# Mutating a nanobody against a bacterial DUF3820 family protein

The nanobody in this study covered a surface of a bacterial DUF3820 family protein made up of a loop near the N-terminus and the helices beside it. The patch mixed aliphatic and aromatic side chains with polar and charged ones.

Target sequence: MSHDTFNPCIESFGDPGELLELATARMPFGKYQGSLLIDLPEPYVVWFANNGFPDGKLGMMLQTVHTIKVNGLEYLFEPLRKWKG

Starting nanobody: QVQLQESGGGLVQAGGSLRLSCTTSGRTSSILAVSWFRQAPGEEREFVGAILVKLGVPYYADSVKGRFTISRDNAKNTFYLQMNSLKTEDTAVYYCAAHELLRTRRGVIAETYWGQGTQVTVSS

A model of the two together, with the target as the first chain:
Amino acid sequence: MSHDTFNPCIESFGDPGELLELATARMPFGKYQGSLLIDLPEPYVVWFANNGFPDGKLGMMLQTVHTIKVNGLEYLFEPLRKWKG
Amino acid sequence: QVQLQESGGGLVQAGGSLRLSCTTSGRTSSILAVSWFRQAPGEEREFVGAILVKLGVPYYADSVKGRFTISRDNAKNTFYLQMNSLKTEDTAVYYCAAHELLRTRRGVIAETYWGQGTQVTVSS
């Protein structure tokens, strides 16, 4: 019943599905193809920020990874490295 | 906006225990994580531990692992830091912080909100 009333108007990040997806997603192309997104070197992610993120879900996840890294929040995600589902 | 209020600080003998509370209010549904930091006089602020709120998974600094526990009250927006086997080097002002990651029309942004701190003093 509450699907539509559960409203992420702010579109906050942090529900379990999003966290797991971010922790397990891999780069599908480029120099770091196959690497976990959360393991990408910061300069590589910053390059996307300066030149444009991909469209769609990958781009949203890379934006999230970028924001985590540049704001010094990587430490909050250490449990995700140990979380295998 | 998120507001945080720490409580439960005080004076305790080494080897003793103390429980700190962090009560969150305001727009709390967007909180990604709650973390605890501490700062001793003349020192930089030091990470103590954190919990990813919706997963309920805590993570601790090595200096407190096994002695401190983070938990929350499911019915309320209160997070606890249980401190056991306290040492004089645990003396500090303890702060809680709430972190958000938000998708906006301009991209993903991060916000961090801090409490005012509560003093913990461990006497030998």

Every structure and outcome described here came from computation, and no affinity was measured. Residues are numbered sequentially along each chain, not by an antibody scheme. Each round mutated the parent sequence, meaning the best nanobody so far, and was judged against it.

## Round 1: L101T

Leu101 in CDR3 rested against target Phe13 and Ile68, and its backbone hydrogen-bonded to that of Phe13. With threonine there, predicted binding was weaker, and the mutation was dropped. Thr101 still touched Phe13 and bonded to its backbone, but the backbone-to-backbone pairing and the Ile68 contact were gone. A small polar residue probably suited this hydrophobic spot poorly.

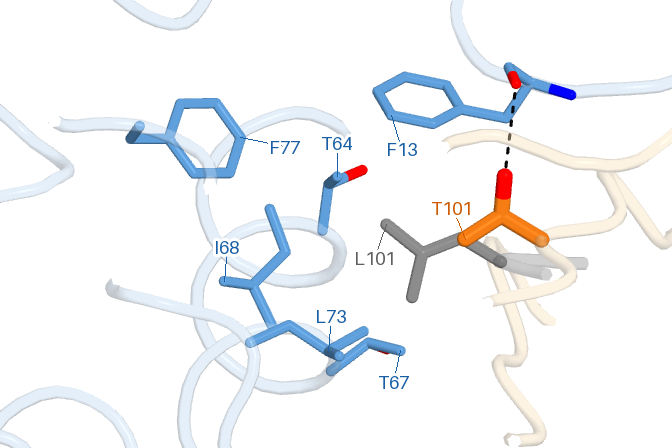
L101T among target Phe13, Thr67 and Ile68, with the old side chain gray, the new one orange and target residues blue. These views use one predicted model apiece and draw its polar contacts as dashes; some don't hold up in repeat predictions, and the text doesn't count them.

## Round 2: V108T

Val108 in CDR3 lay along target Gln63, Thr64 and Thr67, with a backbone hydrogen bond to Thr67. Threonine left predicted affinity about the same, so the parent sequence stayed. Thr108 packed only against Thr64 but added hydrogen bonds to Gln63 and Thr64. On this polar stretch of helix, bonding apparently made up for lost packing.

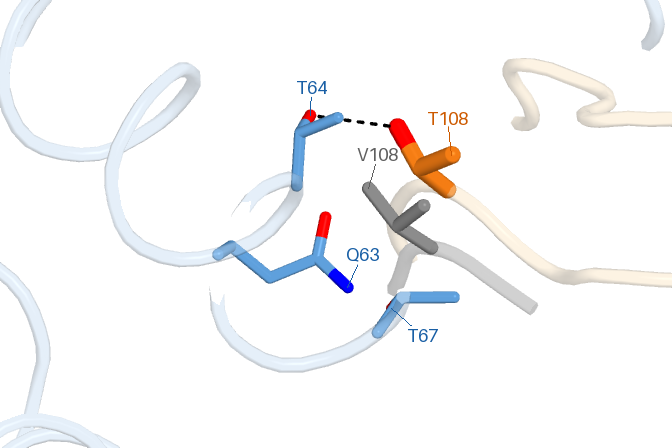
V108T beside target Gln63, Thr64 and Thr67.

## Round 3: R27A, L52T, V57I and L102K

Arg27 had no stable contact, whereas Leu52 touched target Leu80, Val57 met target Pro79 and Trp83, and Leu102 met target Ile10 and Ser12. Predicted affinity fell, and the set was discarded. Thr52 shifted to Pro79, Ile57 kept valine's partners, and Lys102 lost hold of the target. Making the two leucines polar was a plausible cause, though neither change was tested alone.

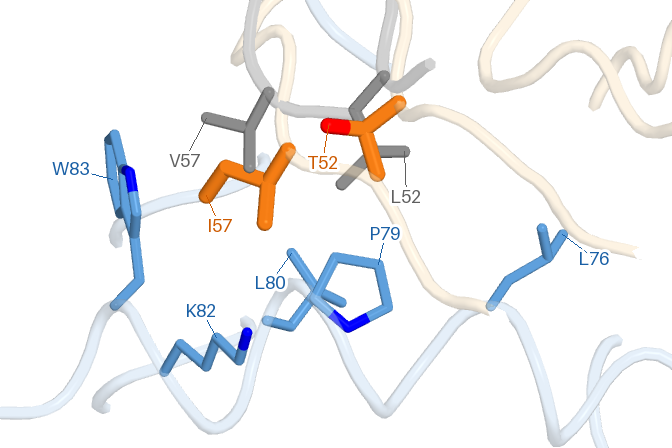
L52T and V57I near target Pro79, Leu80 and Trp83.

## Round 4: L55K

Leu55 in CDR2 nestled among target Pro16, Leu19 and Leu80. Lysine made predicted binding far weaker and was rejected. The complex could no longer be modelled reliably, probably because a charged group is costly to bury among nonpolar side chains.

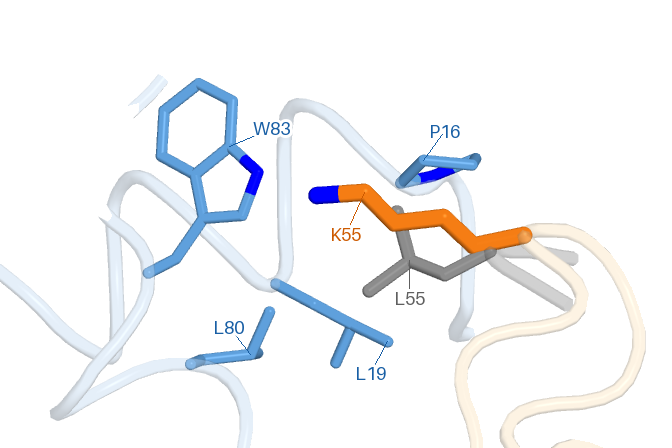
L55K with target Pro16, Leu19, Leu80 and Trp83.

## Round 5: S29F

Ser29 in CDR1 only grazed target Ser12. Predicted binding was essentially unchanged with phenylalanine, which was not kept. The ring found no lasting partner, and hydrophobic bulk generally offers little unless it is buried.

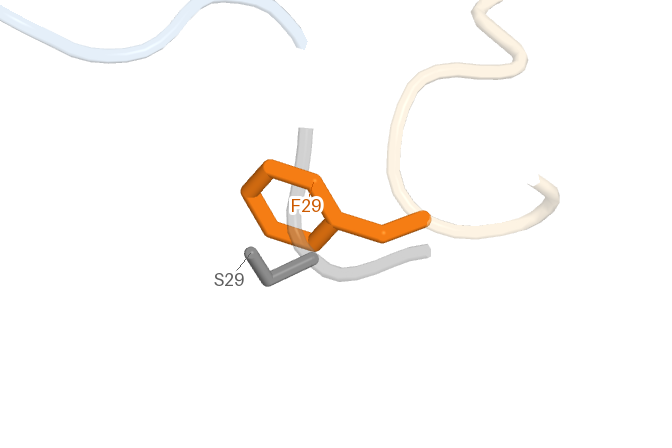
S29F, with no target residue near enough to draw.

## Round 6: L101M

Methionine replaced Leu101, the neighbor of target Phe13 and Ile68. Predicted affinity held steady, and leucine stayed. Met101 preserved those contacts and the backbone pairing with Phe13, and also reached target Thr67. A flexible nonpolar chain seemed able to do leucine's job.

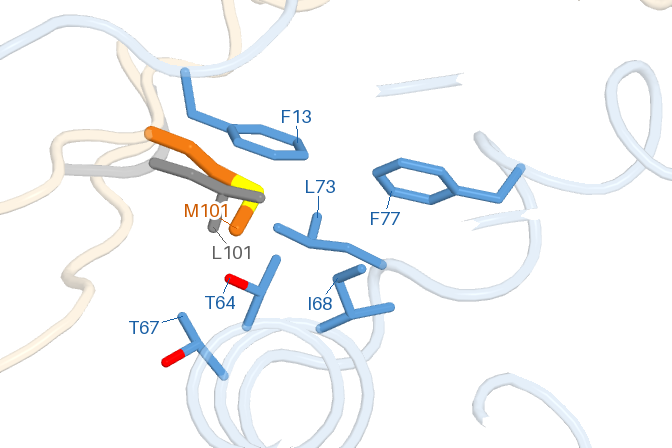
L101M near target Phe13, Thr67 and Ile68.

## Round 7: K54M, P58V, R103Y and A110Y

Lys54 skimmed the target's N-terminal loop, Pro58 brushed target Pro79, and Ala110 touched target Asn71. Arg103 paired backbones with target Glu11 and formed a salt bridge with target Glu18. Predicted affinity fell sharply, and nothing was retained. No dependable binding geometry emerged. The tyrosines may have crowded the interface, but no single mutation could be blamed.

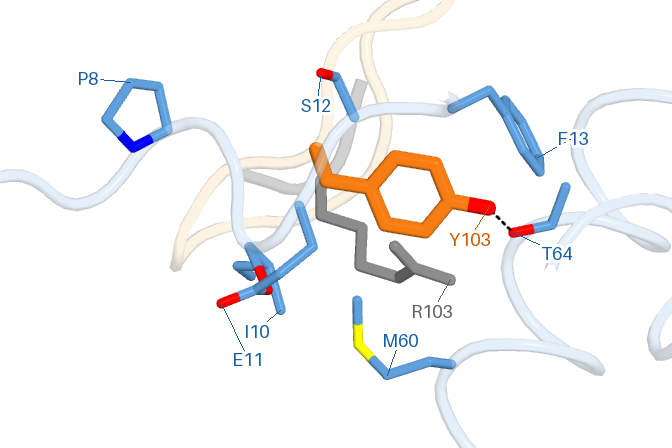
R103Y near target Glu11, Phe13 and Met60.

## Round 8: S30D, Y59I, L101Y and I109L

Tyr59 lay on target Glu78 and Pro79, and Leu101 on target Phe13 and Ile68. Ser30 and Ile109 had only glancing contact with target Ser12 and Thr67, respectively. Much weaker predicted binding ruled out this combination. The nanobody's placement was too uncertain to read contacts from, so an oversized ring at position 101 remained just one possible cause.

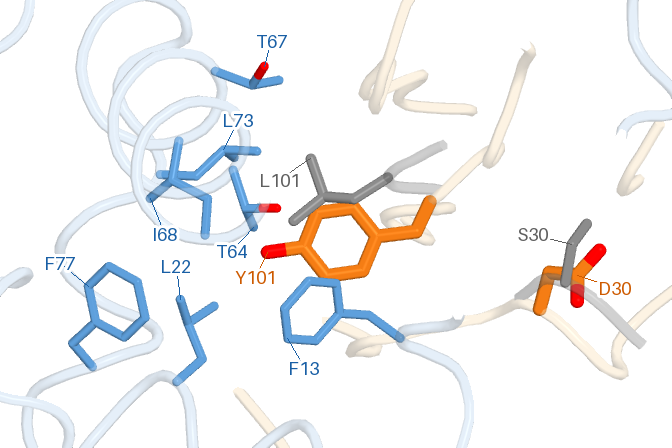
L101Y and S30D with target Phe13, Leu22, Ile68 and Phe77.

## Round 9: L32A, K54Y, V57R and V108P

Leu32 touched target Leu19 and Phe77, and Lys54 skirted the target's N-terminal loop. Val57 met target Pro79 and Trp83, while Val108 bonded to target Thr67. Predicted binding was far weaker, and the parent sequence stood. No convincing complex formed. Proline lacks a backbone NH, alanine offers less packing and arginine adds charge, any of which might have mattered.

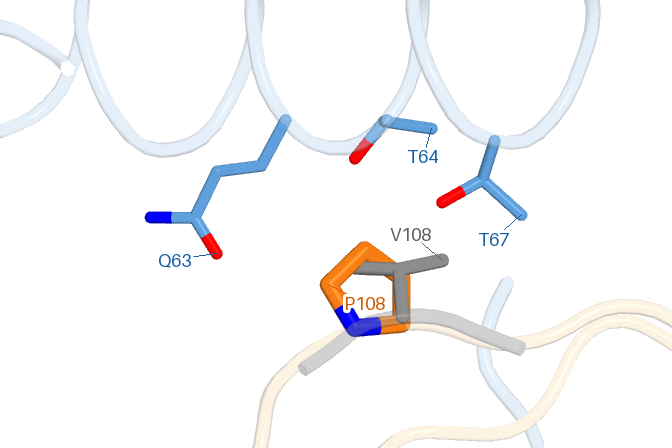
V108P beside target Gln63, Thr64 and Thr67.

## Round 10: L55M, P58M, R103M and V108E

Leu55 sat among target Pro16, Leu19 and Leu80, and Pro58 near target Pro79. Arg103 engaged target Glu11 and Glu18, and Val108 the target helix around Thr64. Predicted affinity hardly moved, so none was adopted.

Met55 kept leucine's partners and added target Leu20. Met103 lost the salt bridge but retained the backbone pairing, Glu108 hydrogen-bonded to Thr64, and nanobody Lys54 gained a salt bridge with target Asp15. Gains and losses may have cancelled.

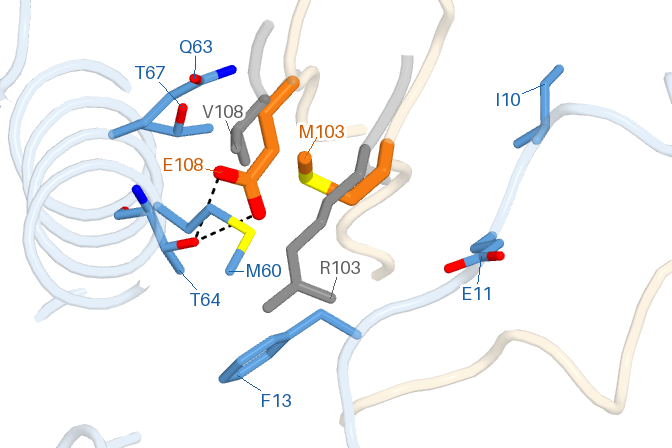
R103M and V108E with target Glu11, Gln63, Thr64 and Thr67.

## Round 11: E100R

Glu100 in CDR3 had no persistent contact with the target. When arginine took its place, predicted affinity rose, and E100R entered the parent sequence. Arg100 had no steady partner either, so contacts did not explain the gain. Reversing the charge may have improved long-range attraction to the target's acidic residues.

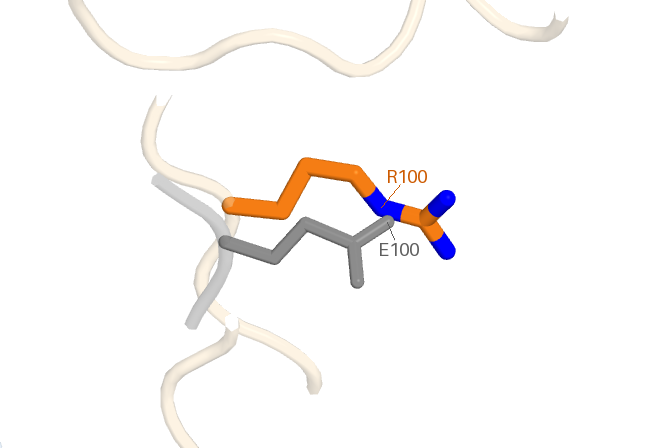
E100R, with no target residue close enough to show.

## Round 12: T112V

Thr112 in CDR3 lightly touched target Leu73. Valine made no appreciable difference to predicted binding and was left behind. It had no stable target contact, suggesting a peripheral position.

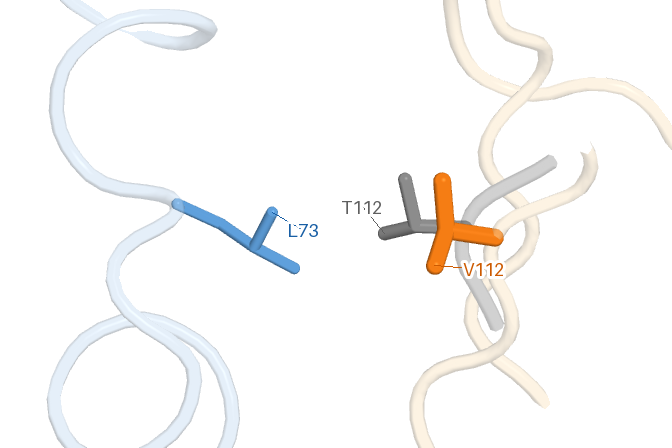
T112V near target Leu73.

## Round 13: V57N

Val57 in CDR2 leaned on target Pro79 and Trp83. Predicted binding became weaker with asparagine, so valine remained. Asn57 held on to Pro79 but lost Trp83, whose broad aromatic ring probably preferred a hydrocarbon neighbor to a polar amide.

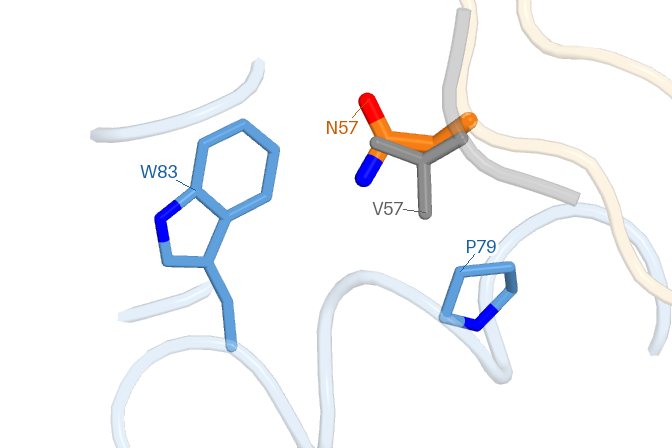
V57N beside target Pro79 and Trp83.

## Round 14: S35R, Y59D, L102I and R103T

Ser35 grazed target Tyr75, Tyr59 covered target Glu78 and Pro79, and Leu102 met target Ile10 and Ser12. Arg103 now touched target Phe13 and Met60, besides bonding to Glu11 and Glu18. Together the mutations lowered predicted affinity and were dropped.

Arg35 hydrogen-bonded to Tyr75, and Asp59 formed a salt bridge with target Lys82 but left Glu78. Ile102 lost Ile10, and Thr103 lost Phe13 and Glu18. The new polar bonds apparently did not repay these losses.

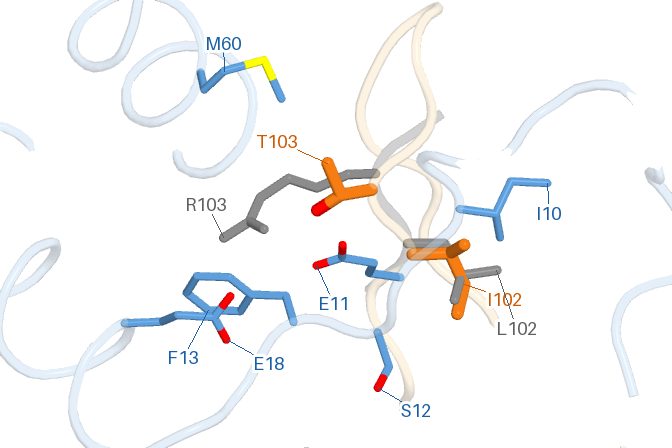
R103T and L102I with target Ile10, Ser12, Phe13 and Glu18.

## Round 15: S30G and L101I

Ser30 brushed target Ser12, while Leu101 packed against target Phe13 and Ile68. Predicted binding was stronger, and both mutations joined E100R in the parent sequence. Gly30 lightly touched Ser12 and Phe13. Ile101 kept its packing and backbone pairing with Phe13 but lost Ile68. These contacts did not account for the gain; glycine's flexibility or isoleucine's branching may have helped the loops settle.

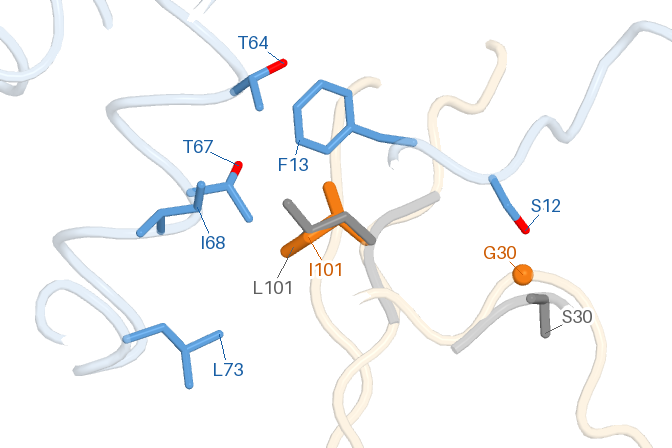
L101I and S30G near target Ser12, Phe13 and Ile68.

## Round 16: V57I and R106G

Val57 contacted target Pro79 and Trp83, whereas Arg106 in CDR3 had no regular partner. Predicted affinity stayed level, and the parent sequence was unchanged. Ile57 made the same contacts as valine and Gly106 made none, consistent with a conservative swap and the removal of an unengaged side chain.

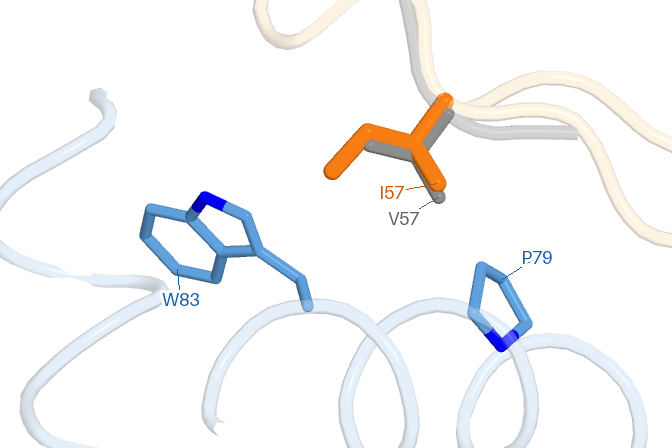
V57I beside target Pro79 and Trp83.

## Round 17: K54Y

In this parent sequence, Lys54 formed a salt bridge with target Asp15. Predicted affinity fell with tyrosine, so lysine was kept. Tyr54 lay against target Gly14, Asp15 and Pro16, but that packing seemed to be worth less than the charge pair it replaced.

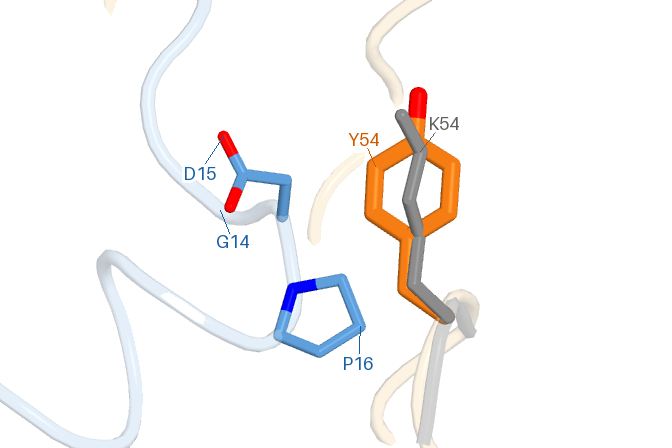
K54Y with target Gly14, Asp15 and Pro16.

## Round 18: V57I, H99V, T104S and R106G

Val57 touched target Pro79 and Trp83, and His99 met target Leu73 and hydrogen-bonded to target Tyr75. Thr104 skimmed target Cys9 and Ile10, while Arg106 had no steady contact. Predicted binding grew stronger, and all four were carried forward.

Ile57 kept Trp83, Val99 kept Leu73, and Ser104 settled against Ile10. Tyr75 now bonded to nanobody Ser35 instead. Since V57I and R106G together had been neutral on this parent sequence, the gain probably involved H99V, T104S or both.

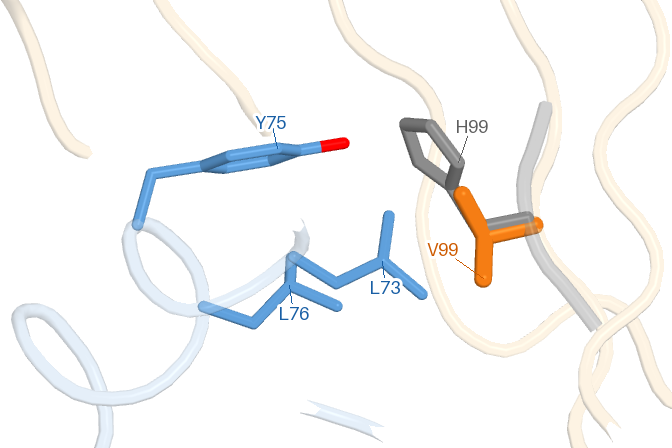
H99V near target Leu73, Tyr75 and Leu76.

## The resulting nanobody

The best design carried S30G, V57I, H99V, E100R, L101I, T104S and R106G, and its predicted binding was far stronger than that of the starting nanobody.

Final sequence: QVQLQESGGGLVQAGGSLRLSCTTSGRTSGILAVSWFRQAPGEEREFVGAILVKLGIPYYADSVKGRFTISRDNAKNTFYLQMNSLKTEDTAVYYCAAVRILRSRGGVIAETYWGQGTQVTVSS

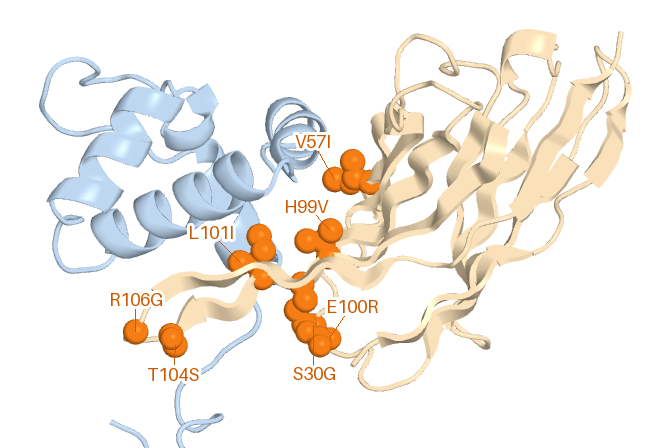
The whole final complex, with the target pale blue, the nanobody pale orange and the mutated side chains as orange spheres.

## What the predictions favored

Along the target's N-terminal loop, the predictions favored backbone pairing from nanobody positions 101 and 103 to target Phe13 and Glu11. Position 101 suited a medium-sized nonpolar side chain such as leucine, methionine or isoleucine. The best design retained Leu102 against target Ile10 and Arg103 against target Phe13 and Met60.

On the helices, they favored hydrophobic CDR2 residues: leucine or methionine at 55 for target Pro16 and Leu19, and valine or isoleucine at 57 for target Trp83. Nanobody Leu52 and Tyr59 covered target Pro79, while nanobody Ser35, Phe37 and Phe47 surrounded target Tyr75, though none of these was mutated alone. Position 108 tolerated polar side chains that bonded to target Thr64.

Positive charge was favored at particular sites, namely Lys54 opposite target Asp15 and arginine over glutamate at 100. The clearest things to avoid were lysine at 55, small polar residues at 57 and 101, and trading the Lys54 salt bridge for aromatic packing. Tyrosine at 101, 103 or 110 and proline at 108 were also suspect, but only as members of combinations with far weaker predicted binding.